A phenylalanine at the start of a helix, close to a cluster of arginines, marks this site on the ribonuclease P protein component from Hyphomicrobium. The binder is a 66-residue minibinder. Every structure and every shift in binding described here comes from computation, with no measurement behind it.

Target: MSRLPAAFARPSVLEARIPTLQTLKSRPEFLAVRGGRRSSTPAFLIEVRERPATENGGTARFGFTITKKIGNAVTRNRIRRRLKAAFAATAEGRARPSCDYVIVARHAALDRPFAALLEDVARAFAALHDNAKRSRSGEARPRPGKTVASKGST

Starting binder: NEEERKLREKAYYGELYRYALKKTGDRDEAEMFAATIIFKMRQLGLSARELPDFIMLMVKEYFDSQ

The two are predicted to dock like this:
């Protein structure tokens, strides 16, 4: 409460900040996300898992996997830095607090224009959290009891 | 209107990129900085009047916080 509003309208300082991502810390946390809903972009694959209610109460968490097959340490560090920055800039308002996300880098993350990478991440969050796509697993045709027929999804 | 916004954004990108490149000497950092600021401007729907204060805040957060 130590600040008076500016004479002109401006965004909240908190909304202007680029938050530090909370990260997954352990191999079991990474493995728990496997088999979750996924989305693919030219620069990365992302998987998401909603945490069980017994683990709920935190914020969204992110794990980054850059395999040695992608390149040497300089290349991998550049990819890691770029992906972490892109997710930090986009996660506010798009990531869900109850979810864990694992991002698996692809080589294109090295050279893809950063503006495009930001848009990829925003689009990936939208794809992951589109309820119409949530029930489509294995590309099997949905049974009447598994999908909401009124949505017209295919 | 949309074309004017895109042109303004390109101009800001160039200025932000050159500023960050001068400060860091790093093309990757300059690209990430400039693209991030343009992305945030769009996300927040900032008016032209709000941009100078926003840009100064982002510069301080990105470069002056060590």
């Amino acid at each position: 409460m130590s600040r008076l509003p500016a004479a002109f309208a401006r965004p909240s300082v908190l909304e202007a900040r680029i938050p530090t991502l909370q990260t997954l810390k352990s191999r079991p946390e990474f493995l728990a996300v496997r088999g979750g809903r996924r989305s693919s972009t030219p620069a990365f694959l992302i998987e998401v898992r909603e945490r069980p209610a017994t683990e709920n109460g935190g914020t969204a968490r992110f794990g980054f996997t850059i395999t040695k097959k992608i390149g040497n340490a300089v290349t991998r560090n550049r990819i890691r830095r770029r992906l972490k920055a892109a997710f930090a800039a986009t996660a506010e308002g798009r990531a869900r607090p109850s979810c864990d996300y694992v991002i698996v880098a692809r080589h294109a993350a090295l050279d893809r224009p950063f503006a495009a990478l930001l848009e990829d991440v925003a689009r990936a969050f939208a794809a992951l959290h589109d309820n119409a796509k949530r029930s489509r697993s294995g590309e099997a045709r949905p049974r009447p009891g598994k999908t909401v027929a009124s949505k017209g999804s295919t | 209107n949309e074309e004017e916004r895109k042109l303004r954004e390109k101009a800001y990108y160039g200025e932000l990129y050159r500023y960050a490149l001068k400060k860091t000497g790093d093309r990757d950092e300059a690209e990430m900085f400039a693209a991030t600021i343009i992305f945030k401007m769009r996300q927040l729907g900032l008016s032209a009047r709000e941009l100078p204060d926003f840009i100064m805040l982002m510069v301080k957060e990105y470069f002056d916080s060590q």

That phenylalanine is the target's F114, and the arginines are R78, R81 and R82. The binder's second helix lies across them, while its third faces the target's N-terminal stretch. Each mutant is compared with the working design, the best so far, and mutations always refer to the binder.

## Mutant 1

E31I, F39N, Q43N and D53K together bring a large predicted loss. In the starting binder, E31 pairs with the target's R82 and hydrogen-bonds to its F114 backbone, neither of which an isoleucine side chain can do. Asparagine also removes the ring that covers the target's T90 and L118. Both are plausible causes, but the mutant cannot be placed reliably.

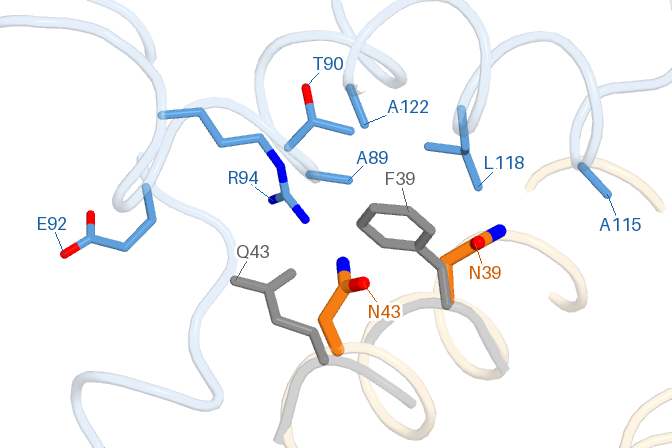
F39N and Q43N overlaid on the earlier pose near T90, R94 and L118, with old side chains gray, new ones orange and target residues blue. Here and below, any dashes link polar atoms that lie close in one sampled model; the description keeps to bonds found in a majority of the models.

## Mutant 2

With Q43R, E50Y, L57P and M58L, predicted affinity is about unchanged. R43 hydrogen-bonds to the target's E92 backbone but sits near the like charge of its R94. As the pose shifts, Y50 and L58 find the target's L4, F8 and L14, while contacts with its A16 and R17 disappear. Gains and losses may cancel.

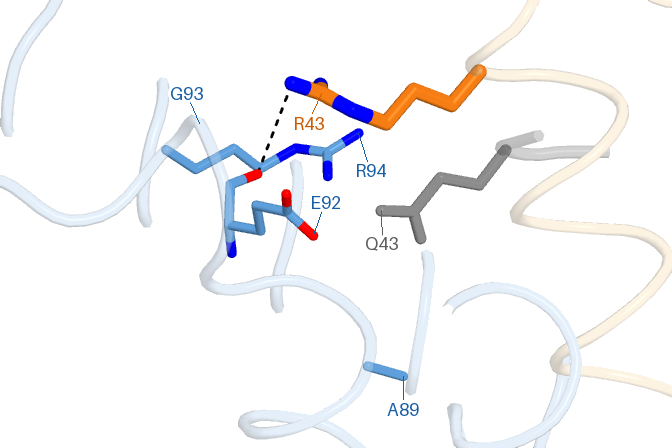
Q43R beside the target's E92 and R94.

## Mutant 3

Y13F, R49G, L57K and D64A leave the ranking essentially level. Only L57 touches the target beforehand, and just faintly, which probably explains the tolerance. In a shifted pose, the binder's F39 gains the target's R94 and A122, and the binder's M58 leaves the target's I18.

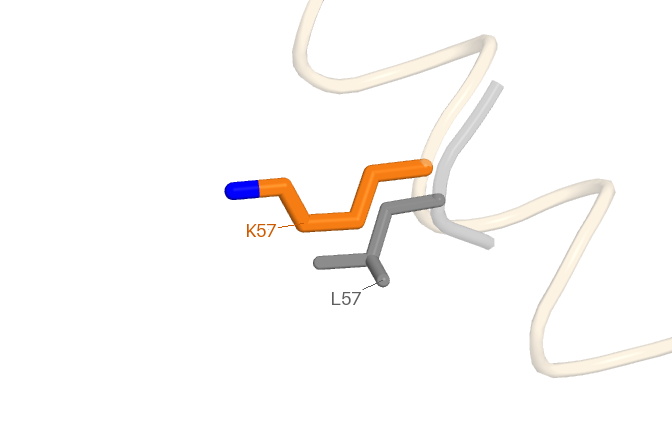
L57K, with the old binder laid onto the new pose and no target residue close enough to draw.

## Mutant 4

R8K, D28S, M32E and M58Q are predicted to diminish binding sharply. S28 trades a salt bridge to the target's R78 for a hydrogen bond. E32 pairs with the target's R81, but gives up methionine's packing on R81 and R82, and the binder's E31 loses its R82 bridge. Arginines have greasy stems as well as charged tips, and covering those stems may matter here.

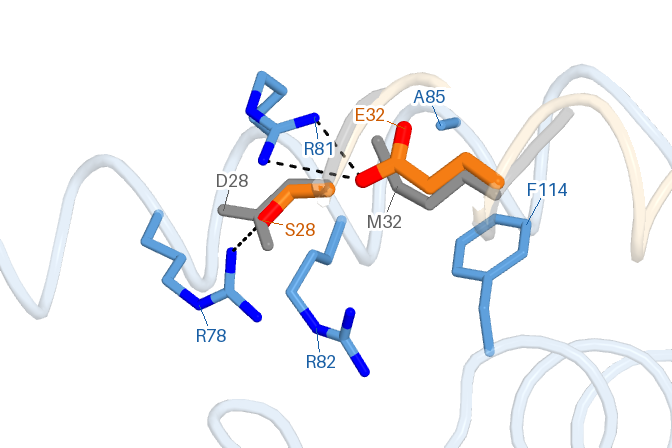
M32E and D28S near the target's R78, R81, R82 and F114, with the old binder laid onto the new pose.

## Mutant 5

D28E, K40G and E50D come out far behind in the prediction. The longer E28 bridges all three clustered arginines, yet G40 loses lysine's packing and backbone hydrogen bond at the target's A89. Glycine can also weaken a helix. The third helix slips off the target's A16 and I18, and the extra salt bridges apparently cannot compensate.

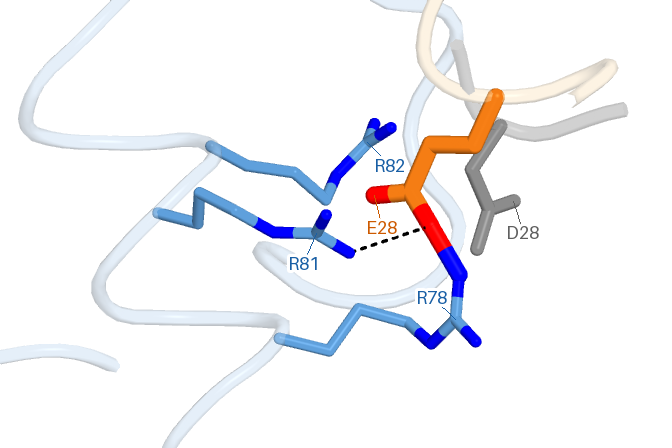
D28E among the target's R78, R81 and R82.

## Mutant 6

The combination K40F, Q43W, E50Y and D53L ranks much lower. F40 rests on the target's I18 and A89, and W43 on its R94, but lysine's hydrogen bond is gone, as are contacts with the target's F8, A16 and R17. The bulky rings may nudge the binder out of position.

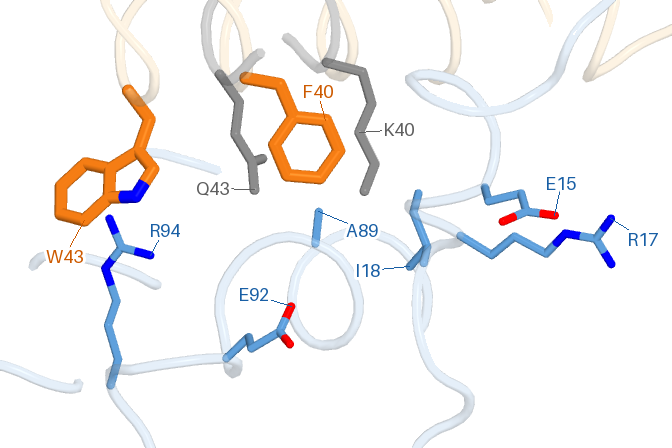
K40F and Q43W near the target's I18, A89 and R94.

## Mutant 7

L7A, I37V and L46I are predicted to boost binding. Positions 7 and 37 have no lasting target contact, and I46 only grazes the target's R3, whereas leucine lay against its P11. The effect looks indirect: the binder's K40 now hydrogen-bonds to the target's E15 backbone and packs on its I18. No single mutation can be credited, and all three enter the working design.

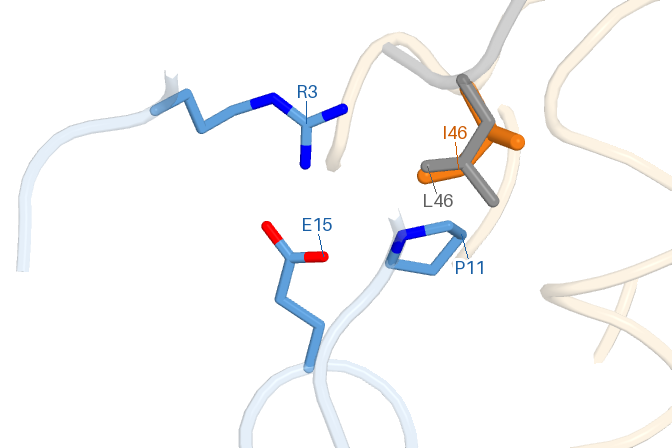
L46I with the target's R3, P11 and E15.

## Mutant 8

Predicted affinity is far lower with D26S, D28F, L44E and E61L. The first two remove salt bridges to the target's R81 and R78, although F28 still packs against arginines. E44 abandons the target's E15, perhaps through repulsion, and L61 swaps the target's V13, A16 and R17 for F8 as the pose moves.

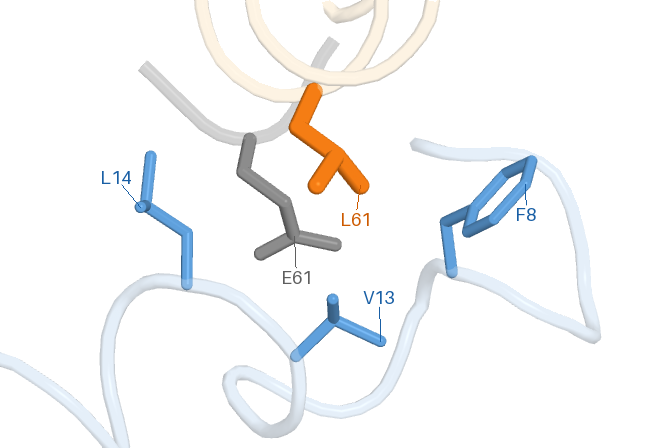
E61L near the target's F8, V13 and L14, with the old binder laid onto the new pose.

## Mutant 9

E29D, E31D and L44E give a predicted loss. D29 keeps its bridge to the target's R81. D31, one carbon shorter than glutamate, holds the target's F114 backbone but loses the ring packing and the R82 bridge, suggesting that reach matters as well as charge. E44 again lets go of the target's E15, so the blame may be shared.

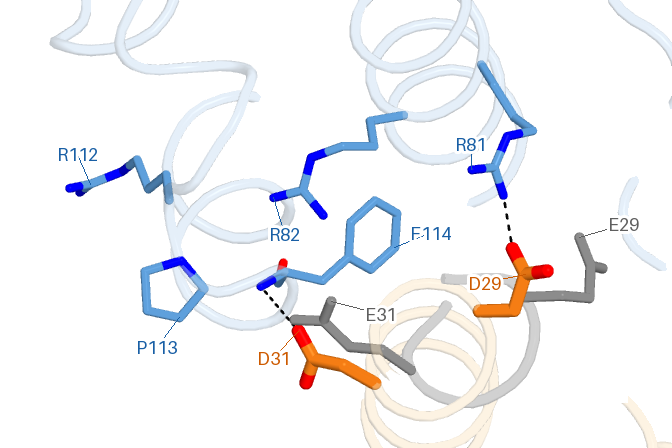
E31D and E29D facing the target's R81, R82 and F114.

## Mutant 10

D28S, M32E and E50D rank far below the working design. S28 again makes only a hydrogen bond to the target's R78, and E32 retains the target's F114 without gaining a salt bridge. D50 also drops glutamate's contacts with the target's R3 and P11. D28S and M32E have now accompanied two large predicted losses, though their effects are not separated.

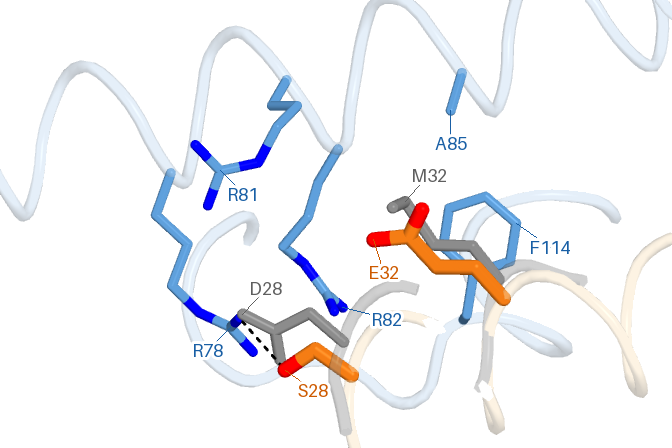
M32E and D28S beside the target's R78, R81, R82 and F114.

## Mutant 11

A steep predicted loss follows E29T, M32D and K40M, and the binder adopts a different pose. T29 gives up the bridge to the target's R81. D32 pairs with its R78 and R82 but leaves F114, while M40 loses the hydrogen bond to its E15 backbone. Extra charge at position 32 seems a poor substitute for hydrophobic packing.

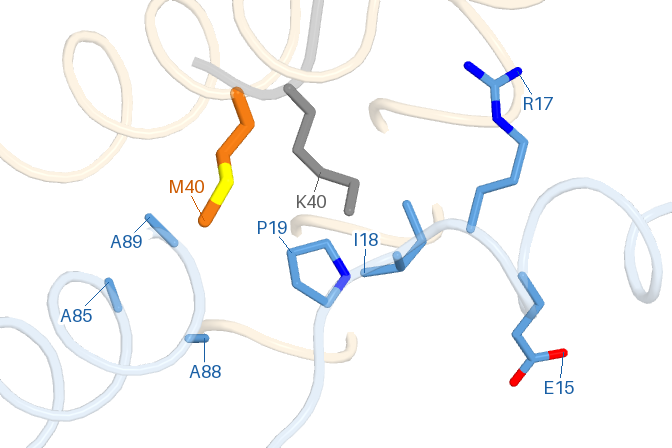
K40M near the target's E15, I18, P19 and A89.

## Mutant 12

D26E, E31W and F39E are predicted to diminish binding greatly, and no dependable pose emerges. Tryptophan cannot reproduce E31's pairing with the target's R82. Glutamate at 39 would put a charge where phenylalanine covers the target's T90, L118, E119 and A122, a largely nonpolar patch with an acid of its own.

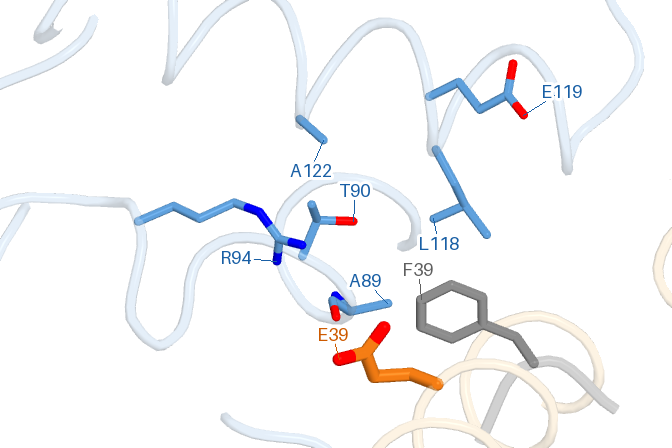
F39E with the target's T90, L118, E119 and A122.

## Mutant 13

With E31Y, R42H, D53Y and E61L, the binder ranks much lower, and its placement is again uncertain. The mutations replace the salt-bridge partners of the target's R82 and E119, plus residues resting on its P11 and V13 to R17. All three large hydrophobic replacements for E31 have now coincided with an unreliable pose, always alongside other mutations.

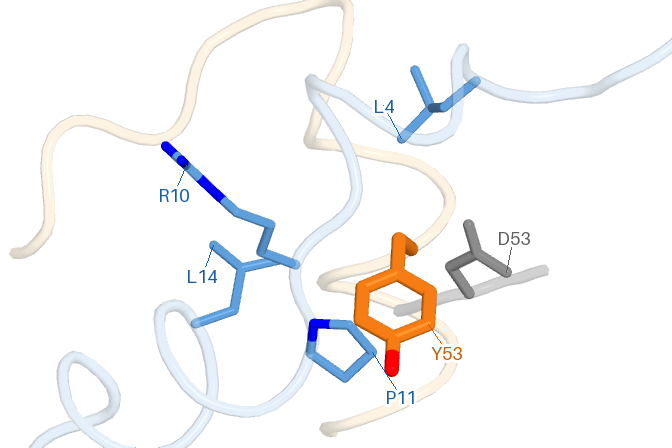
D53Y near the target's L4, R10, P11 and L14.

## Mutant 14

L44M, E50K and M58F come out behind in the prediction. M44 loses the target's E15, K50 cannot keep the salt bridge to its R3, and F58 moves from its A16 to L4. The binder's K40 also loses its hold on the target's E15, A16 and I18, so the cost may lie in the shifted pose.

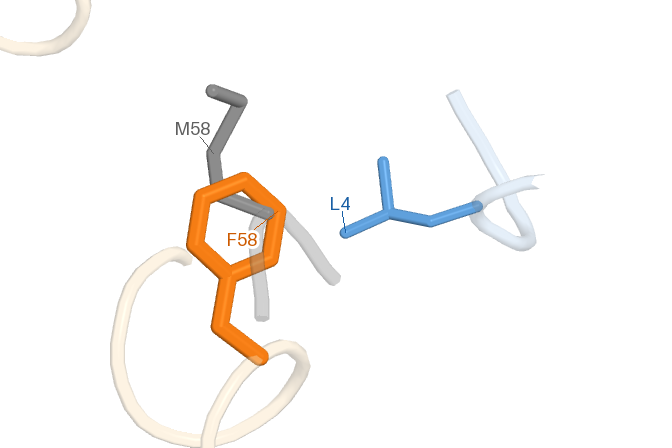
M58F beside the target's L4, with the old binder laid onto the new pose.

## Mutant 15

For E31K, K40S, Q43S and E61Y, predicted affinity is much lower. K31 loses all of glutamate's contacts, as might be expected of a positive charge near the target's R82, and the short S40 makes none either. S43 preserves a hydrogen bond to the target's R94 and Y61 finds its E15 backbone, apparently too little to make up the difference.

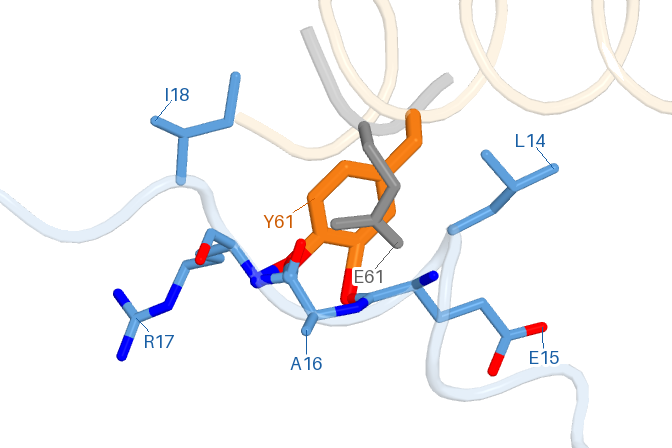
E61Y near the target's L14 to I18, with the old binder laid onto the new pose.

## Mutant 16

I46A, E50Q, L57M and M58Y rank lower. Neutral Q50 loses the target's R3 and P11, M57 leaves its P11 and S12, and Y58 trades its A16 for V13. As with the other aromatic substitution at 58, the pose shifts and the binder's K40 contacts vanish, though position 50 changes in both mutants too.

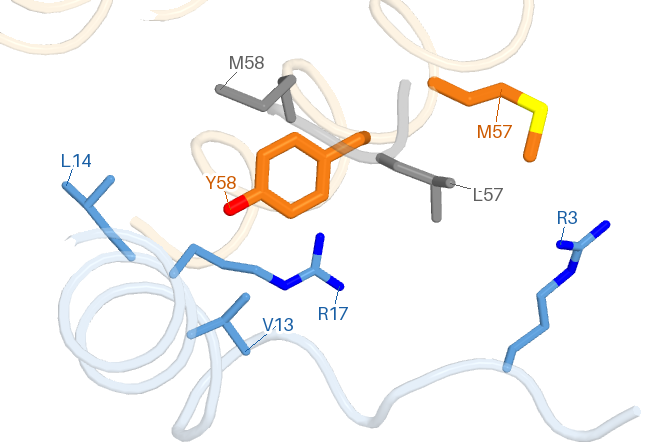
M58Y and L57M near the target's R3, V13 and R17, with the old binder laid onto the new pose.

## Mutant 17

E15L, A20I, L51E and D64A produce a predicted gain and join the working design. None of these positions contacts the target steadily, before or after. The binder's F54 gains the target's E15, while K40 and E61 each lose a contact. The contacts do not explain the gain, which may reflect changes within the binder's helices.

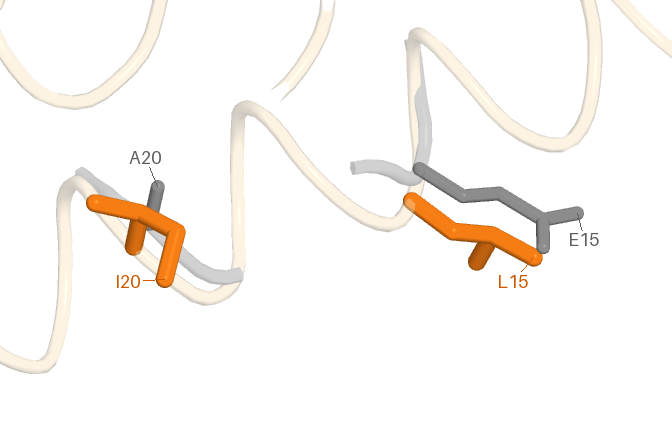
E15L and A20I, with no target residue close enough to draw.

## What the target wants

The best design is mutant 17, which ranks far above the start and has a confidently predicted interface. It carries L7A, E15L, A20I, I37V, L46I, L51E and D64A.

Final binder: NEEERKAREKAYYGLLYRYILKKTGDRDEAEMFAATVIFKMRQLGISAREEPDFIMLMVKEYFASQ

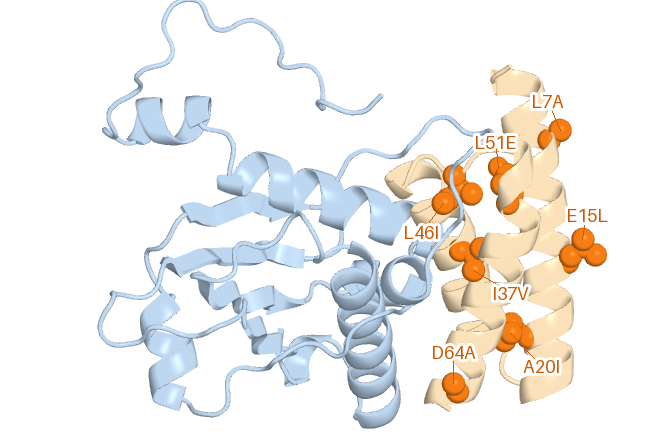
The final complex, with the target pale blue, the binder pale orange and side chains that differ from the start as orange spheres.

The predictions favor acids at binder positions 26, 28 and 29 facing the target's R78 and R81, and glutamate at 31, long enough to reach both its R82 and F114. Beside these they favor hydrophobic packing: methionine at 32 over the arginine stems and F114, a small alanine at 35 (never varied), and phenylalanine at 39 on the target's T90, L118 and A122. The binder's K40 and L44 meet the target's I18 and E15, while its E50, F54, L57, M58 and E61 line the target's A9 to A16 stretch.

Mutants that replace E31, put an acid at 32 or 44, make 39 polar, or replace K40 all rank lower, though every one carries several mutations. Adding salt bridges or large rings at the expense of existing contacts brings no predicted gain. The predictions instead favor leaving the central contacts intact and adjusting positions at the rim or away from the interface.